# Substitutions in a minibinder against a four helix bundle protein

The target is a four helix bundle protein from the Terrabacteria group.

Target sequence: MQAPFEALDVWQLSHALALQLFQVTKQFPREERFGLVSQLRRAALAIPSNIAEGNARGSPREYMQFCVVARGSLAEVRYLLRVSRDLGFLEGRVYERLVKDYDRVGKMLHYLMMSIKEGRAK

Starting minibinder: SKEEKIKELEKEFDKVWDKTKKKVLGDLDSEEIEEGKKEAKKEFGGFMEDSVDNGLTKKIVVFFMKLIVKNELKDLAEELLK

Modelled complex:
Amino acid sequence: MQAPFEALDVWQLSHALALQLFQVTKQFPREERFGLVSQLRRAALAIPSNIAEGNARGSPREYMQFCVVARGSLAEVRYLLRVSRDLGFLEGRVYERLVKDYDRVGKMLHYLMMSIKEGRAK
Amino acid sequence: SKEEKIKELEKEFDKVWDKTKKKVLGDLDSEEIEEGKKEAKKEFGGFMEDSVDNGLTKKIVVFFMKLIVKNELKDLAEELLK
Repeated sequence: MQAPFEALDVWQLSHALALQLFQVTKQFPREERFGLVSQLRRAALAIPSNIAEGNARGSPREYMQFCVVARGSLAEVRYLLRVSRDLGFLEGRVYERLVKDYDRVGKMLHYLMMSIKEGRAK
Repeated sequence: SKEEKIKELEKEFDKVWDKTKKKVLGDLDSEEIEEGKKEAKKEFGGFMEDSVDNGLTKKIVVFFMKLIVKNELKDLAEELLK
């Protein structure tokens, strides 16, 4: 029915957050469409897409490698959210909520990566 | 090669766009739809480049491509059909 990666909490949250960022960035200035907006959307999509790819590979080594890429993209999203707030494009309450949710993604991703190392990840 | 994989993904983007456009907007054609396609493809280009560099399979890339295209066409529909 659904792909195995769709059952992962970290995938579900990062996927939902990517969709939220598409909505939130609609209000950014048009001149940012191919700059800040494009970069933020790209980084946000890279988190669930790399988790999905790693999960689909079936190799713990490859799974870990894709999770490392997702973790890098998470750091980029946090930075670009900070830039968006500092430039006045993102309201402070929205920024704080998004950062809190991405911190949860970070925790979930950490536990997934530990589980892969220990041979328990599916 | 990377160039071949990108060209294949660009062809997939066109297919996904045309199919989704028919579902969302029917036979409506306009400059706004054509410009929207060009802009969405340009914006998605960075994700395509990253996906090839990171080795994502076409199936995974197309899954996210469908999401992006659907969101873009729904936004266009809201603007054009009001």

All structures and binding outcomes described here come from computation, and none has been measured.

## The binder's loop and flanking helices

Trial 1 changes T to K at position 57 and E to Y at position 72, giving a far poorer predicted binder than the starting design, which serves as the baseline. In the binder's loop, T57 hydrogen-bonds to target E53 through both backbone and side chain, while E72 in the third helix forms a salt bridge with target R33. The variant has no reliable placement on the target, and either substitution could be responsible.

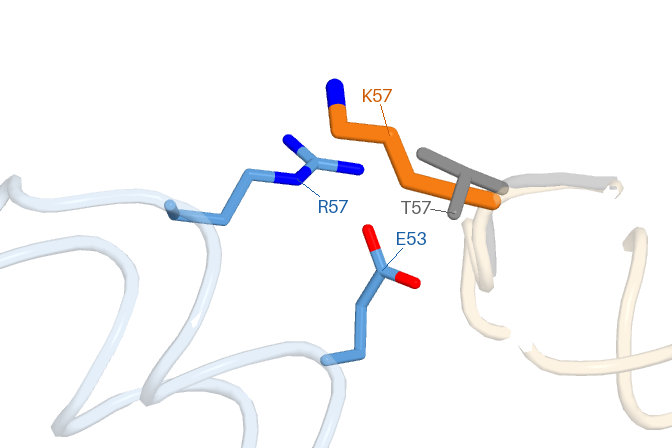
T to K at position 57, overlaid on the baseline pose near target E53 and R57, with the old side chain gray, the new one orange and target residues blue. The close-ups each come from a single predicted structure, whose polar contacts are dashed; some don't hold up in repeat predictions, and the text doesn't count them.

Trial 2, L to W at position 67, leaves predicted binding about level and is not adopted. L67 in the third helix rests against target L19, and the larger W also reaches target F22. The site appears to have room for a ring without rewarding the extra contact.

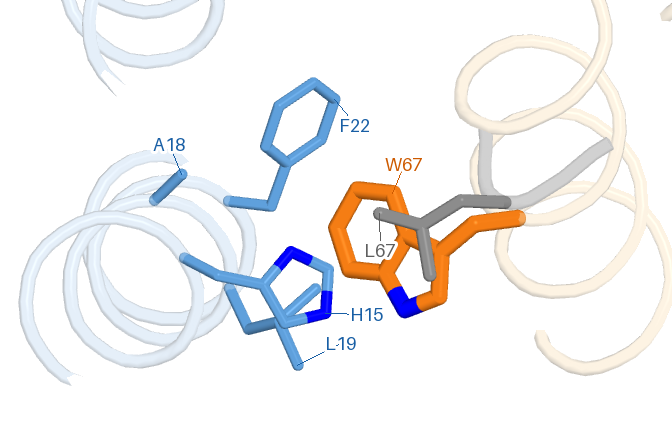
L to W at position 67, with target H15, L19 and F22.

Trial 3 pairs K to E at position 42 with L to Y at position 56, and the result is a much poorer predicted binder. In the baseline, K42 of the second helix lies against target F34, and loop residue L56 sits among target S49, E53 and F66. The modelled pose becomes uncertain, so the charge reversal cannot be separated from the added ring.

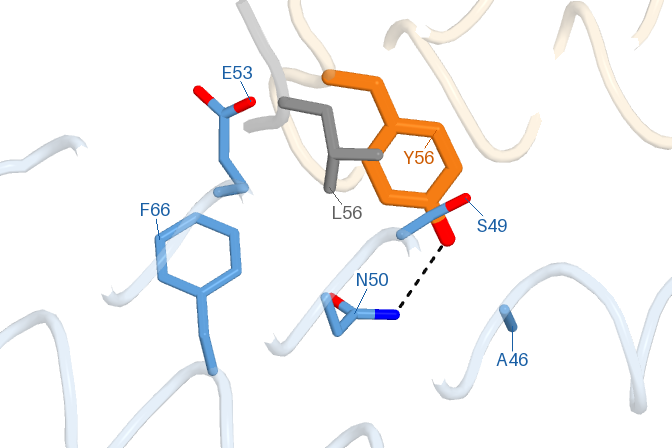
L to Y at position 56, with target S49, N50, E53 and F66.

In trial 4, F to D at position 63 alone makes a far poorer predicted binder, with no dependable pose. F63 in the third helix packs against target W11. A short, charged side chain probably cannot replace that contact between aromatic rings.

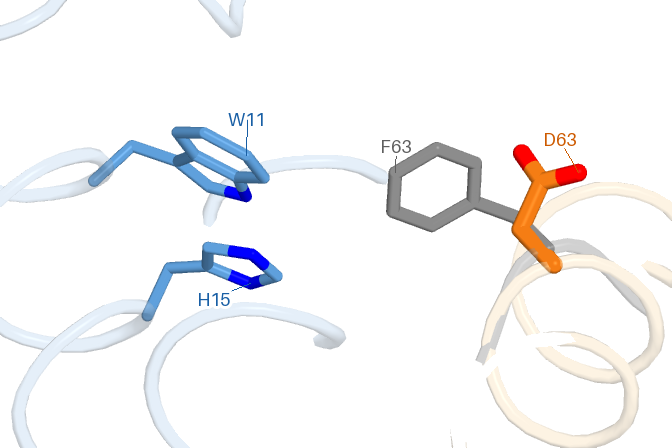
F to D at position 63, overlaid on the baseline pose beside target W11 and H15.

Trial 5 combines F to D at position 64 with D to E at position 75. This too is a much poorer predicted binder, and its placement is unresolved. On the third helix, F64 covers target P48 and S49, and D75 pairs with target K26. Putting a charge where a ring packs seems the likelier cause, since E keeps the charge of D, but neither is tested alone.

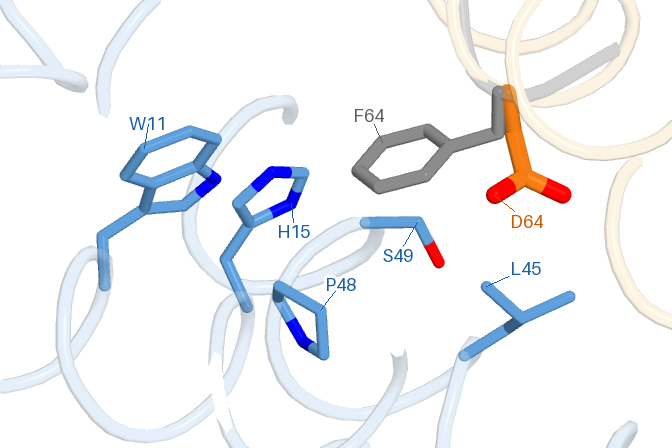
F to D at position 64, overlaid on the baseline pose near target W11, P48 and S49.

Trial 6 makes only L to F at position 56, producing a far poorer predicted binder that cannot be placed with confidence. F is hydrophobic like L, but its rigid ring may not fit between target S49, E53 and F66. The same problem could apply to Y in trial 3.

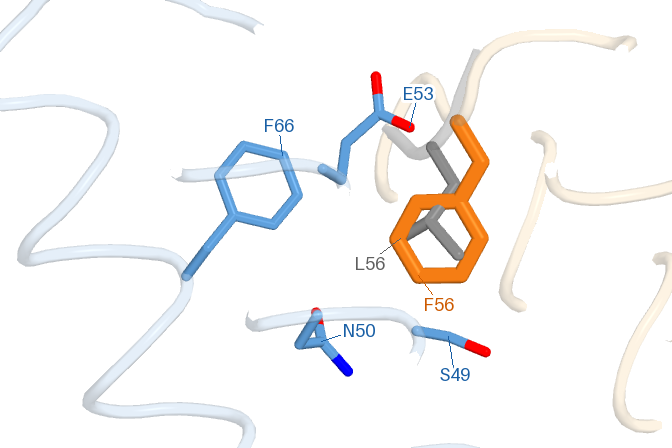
L to F at position 56, with target S49, N50, E53 and F66.

## Helix contacts around target F34 and L45

Trial 7 introduces E to L at position 43 and F to Q at position 47, both in the second helix, and yields a much poorer predicted binder. L43 lies against target R33, F34 and S38 but cannot make the salt bridges that E43 forms with target R33 and R41. Q47 only grazes the surface around target L45 and S49, where F47 packs. New links from binder N71 to target Q23 and binder E72 to target R41 apparently do not compensate.

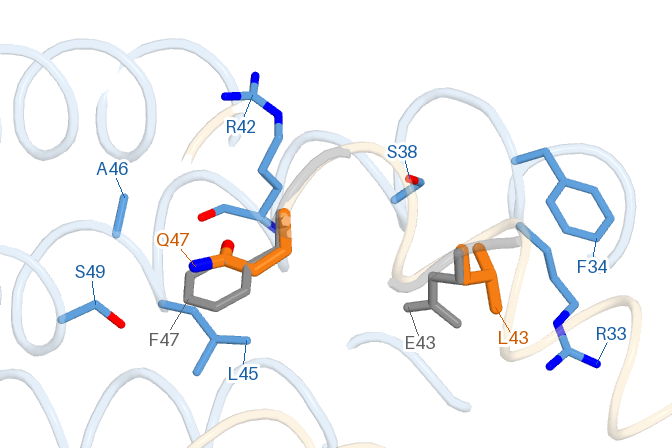
E to L at position 43 and F to Q at position 47, with target R33, F34, S38, L45 and S49.

With K to M at position 42 and I to Y at position 68, trial 8 is a poorer predicted binder. M42 preserves the contact with target F34. In the third helix, I68 touches target F22 and L45, whereas Y68 touches only F22, and binder N71 gains a hydrogen bond to target Q23. The bulk of Y or the lost charge at position 42 may be responsible.

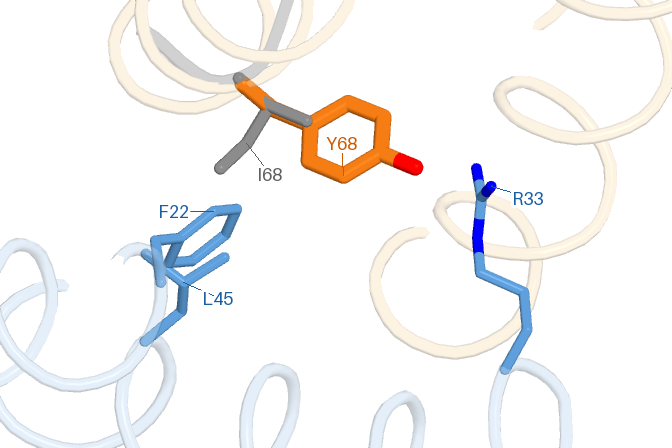
I to Y at position 68, with target F22, R33 and L45.

## Packing sites and peripheral salt bridges

Trial 9 tests L to I at position 56 with D to A at position 75. The variant is a far poorer predicted binder and has no trustworthy pose. I branches closer to the backbone than L, which may hinder its fit beside target S49 and E53, and A cannot form a salt bridge with target K26. Either could account for the decline.

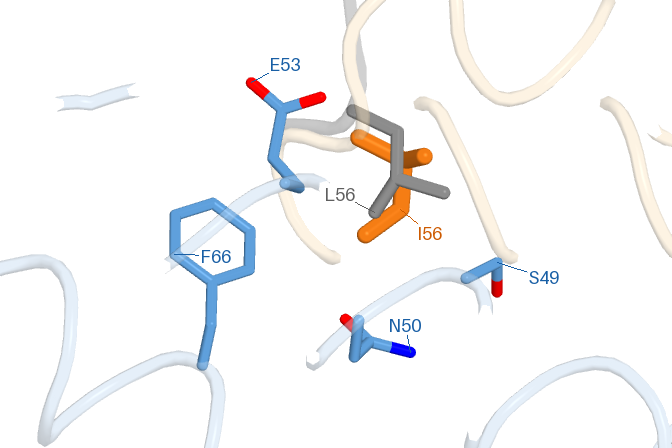
L to I at position 56, overlaid on the baseline pose near target S49, E53 and F66.

Trial 10, L to I at position 67, is about as good a predicted binder as the baseline, which stays in place. I67 makes only glancing contact with target H15 and L19. Together with trial 2, this suggests that close packing on target L19 matters little.

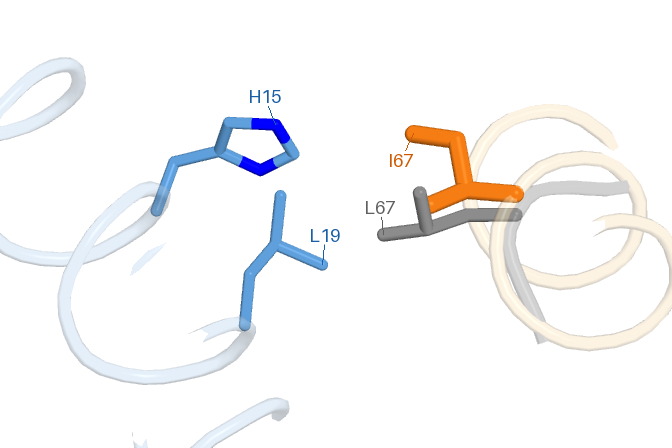
L to I at position 67, with target H15 and L19.

In trial 11, E to D at position 72 and D to N at position 75 give a much poorer predicted binder, with an uncertain pose. Both substitutions are conservative, but one shortens the side chain reaching target R33 and the other neutralizes the partner of target K26. At least one of these salt bridges may need both its reach and its charge.

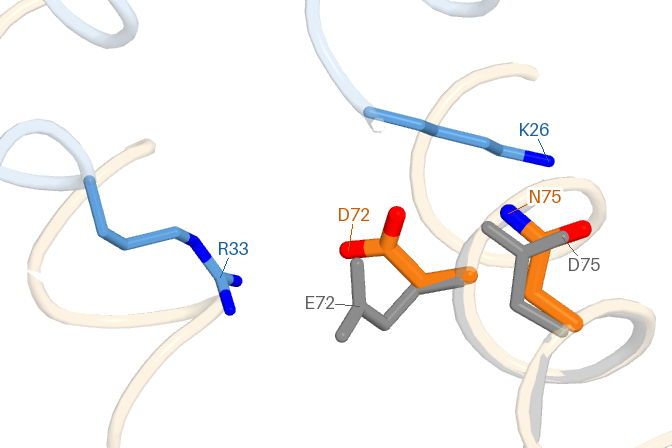
E to D at position 72 and D to N at position 75, overlaid on the baseline pose near target K26 and R33.

Trial 12 joins L to N at position 56 with F to Y at position 64, making a far poorer predicted binder that lacks a reliable placement. N offers less nonpolar surface than L beside target S49 and F66, and Y adds a hydroxyl to the ring over target P48. Their individual effects are unknown.

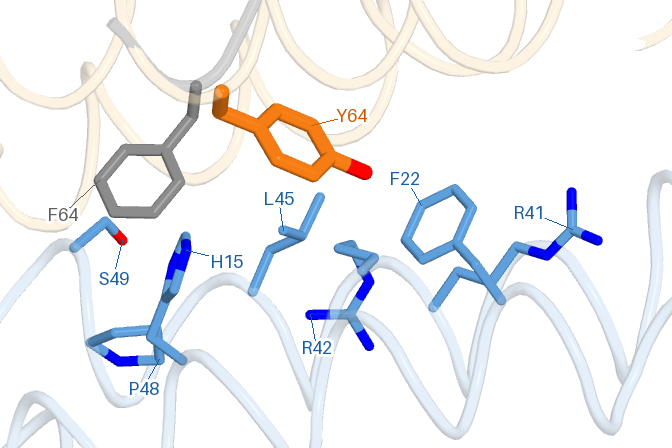
F to Y at position 64, overlaid on the baseline pose near target L45, P48 and S49.

Trial 13 changes just F to L at position 47. A much poorer predicted binder results, and the pose is no longer well defined. Since L is also hydrophobic, the patch at target L45 and S49 seems to need the size or flat face of the ring.

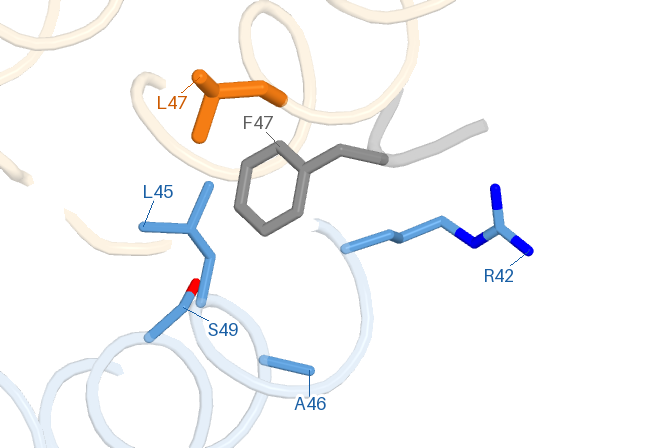
F to L at position 47, with target R42, L45, A46 and S49.

## The loop and the third helix

Trial 14 combines T to S at position 57 with L to V at position 67. It is a better predicted binder and becomes the baseline. S57 keeps the backbone and side-chain hydrogen bonds to target E53 while giving up the packing that T provides. V67 rests on target H15 in place of L19, and binder E72 gains a salt bridge to target R41. Neither substitution can be credited separately.

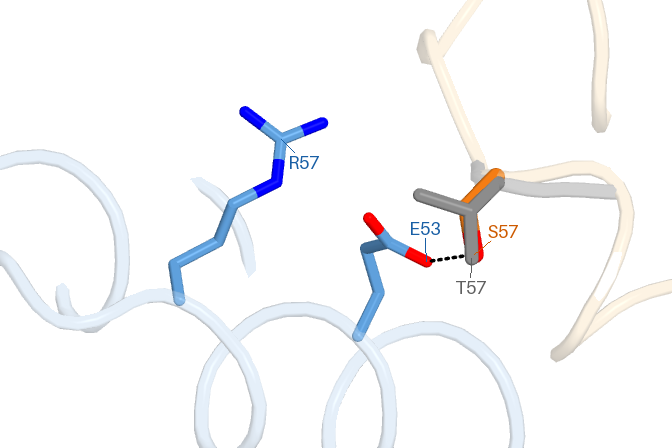
T to S at position 57, with target E53 and R57.

Trial 15 adds I to V at position 68, giving a better predicted binder that is carried forward. V68 retains target F22 and loses L45, while binder N71 forms a hydrogen bond to target Q23. Those same contact changes accompany Y68 in trial 8, so they do not explain the gain alone. A smaller side chain may let the helix sit more comfortably.

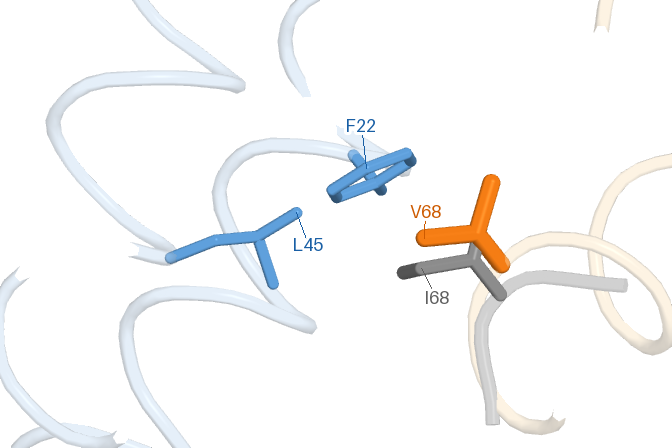
I to V at position 68, with target F22 and L45.

In trial 16, L to K at position 56 produces a better predicted binder and the next baseline. K56 gives up contact with target F66 but still packs along target S49 and E53, and it adds hydrogen bonds to target S49 and N50. Binder F64 also gains contact with target W11. The long, flexible chain of K may supply both packing and a well-placed polar tip, which F, Y, I and N presumably could not in the earlier background.

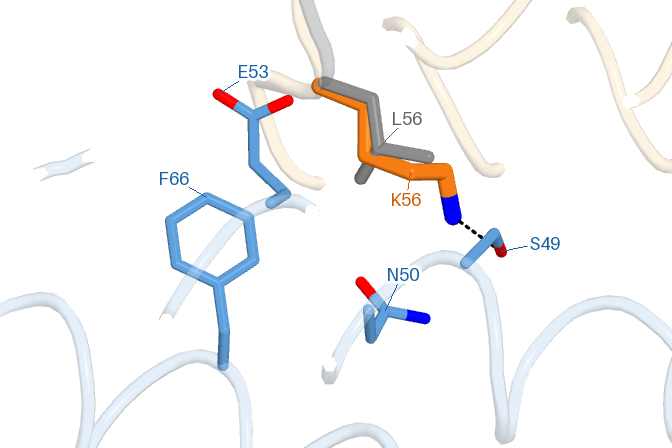
L to K at position 56, with target S49, N50, E53 and F66.

## The second helix

Trial 17 makes E to I at position 39 and F to L at position 47, resulting in a far poorer predicted binder. I39 still touches target F34 but loses the salt bridge to target R33, and L47 keeps target L45 but not S49. Binder E43 also loses contact with target S38, as does binder I60 with target S49. Trial 13 suggests that losing the ring could be enough by itself.

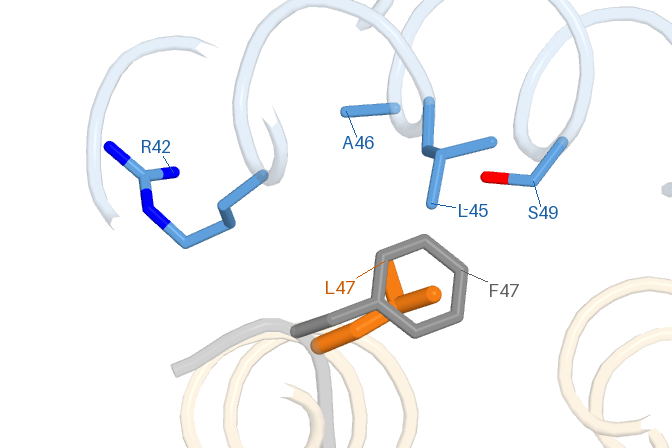
F to L at position 47, with target R42, L45, A46 and S49.

Trial 18, E to Q at position 43, gives a comparable predicted binder and is not kept. Q43 trades the salt bridges for hydrogen bonds to target R41 and the backbone of target R33, and it still packs on target F34 and S38. Binder E72 picks up a salt bridge to target R41. Polar contacts at position 43 appear sufficient without the charge.

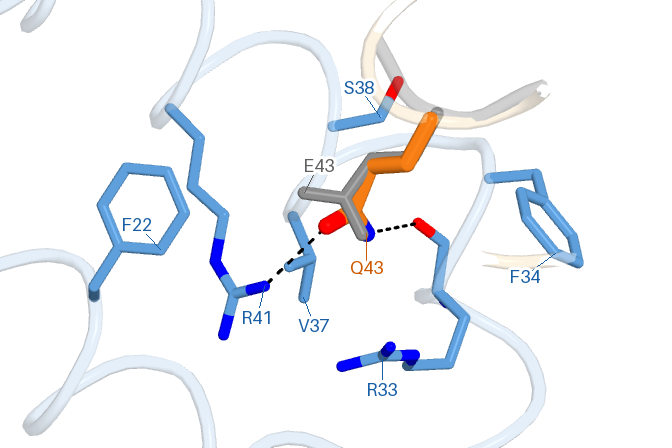
E to Q at position 43, with target R33, F34, S38 and R41.

## The interface as a whole

The best design is that of trial 16, a far better predicted binder than the start, with a confidently modelled interface. It carries L to K at position 56, T to S at position 57, L to V at position 67 and I to V at position 68.

Final minibinder: SKEEKIKELEKEFDKVWDKTKKKVLGDLDSEEIEEGKKEAKKEFGGFMEDSVDNGKSKKIVVFFMKVVVKNELKDLAEELLK

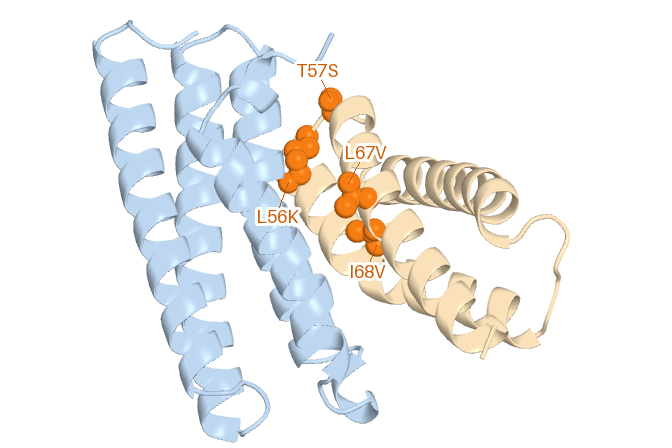
The final complex, with the target pale blue, the binder pale orange and side chains that differ from the start as orange spheres.

The predictions favor an aromatic core on the binder, with F47 on target L45 and S49, F63 on target W11, and F64 on target W11, P48 and S49. Binder I60 packs nearby on target F5, S49, A52 and E53, though it is never varied. In the loop, they favor flexible K56 reaching target S49 and N50, and a small hydroxyl side chain at position 57 for target E53. Small V suits position 68 against target F22, while position 67 accepts hydrophobic residues of several sizes.

Around this core, the favored design sets acidic residues against basic ones: binder E39 and E72 with target R33, D50 with target R42, and D75 with target K26, although none is tested alone. Position 43, facing target R33 and R41, accepts E or Q.

The clearest substitutions to avoid are L at position 47, F at position 56 and D at position 63, each of which sharply lowers predicted binding by itself. Paired trials also argue, less firmly, against D or Y at position 64, a bulky ring at position 68, and disturbing the salt bridges at positions 72 and 75.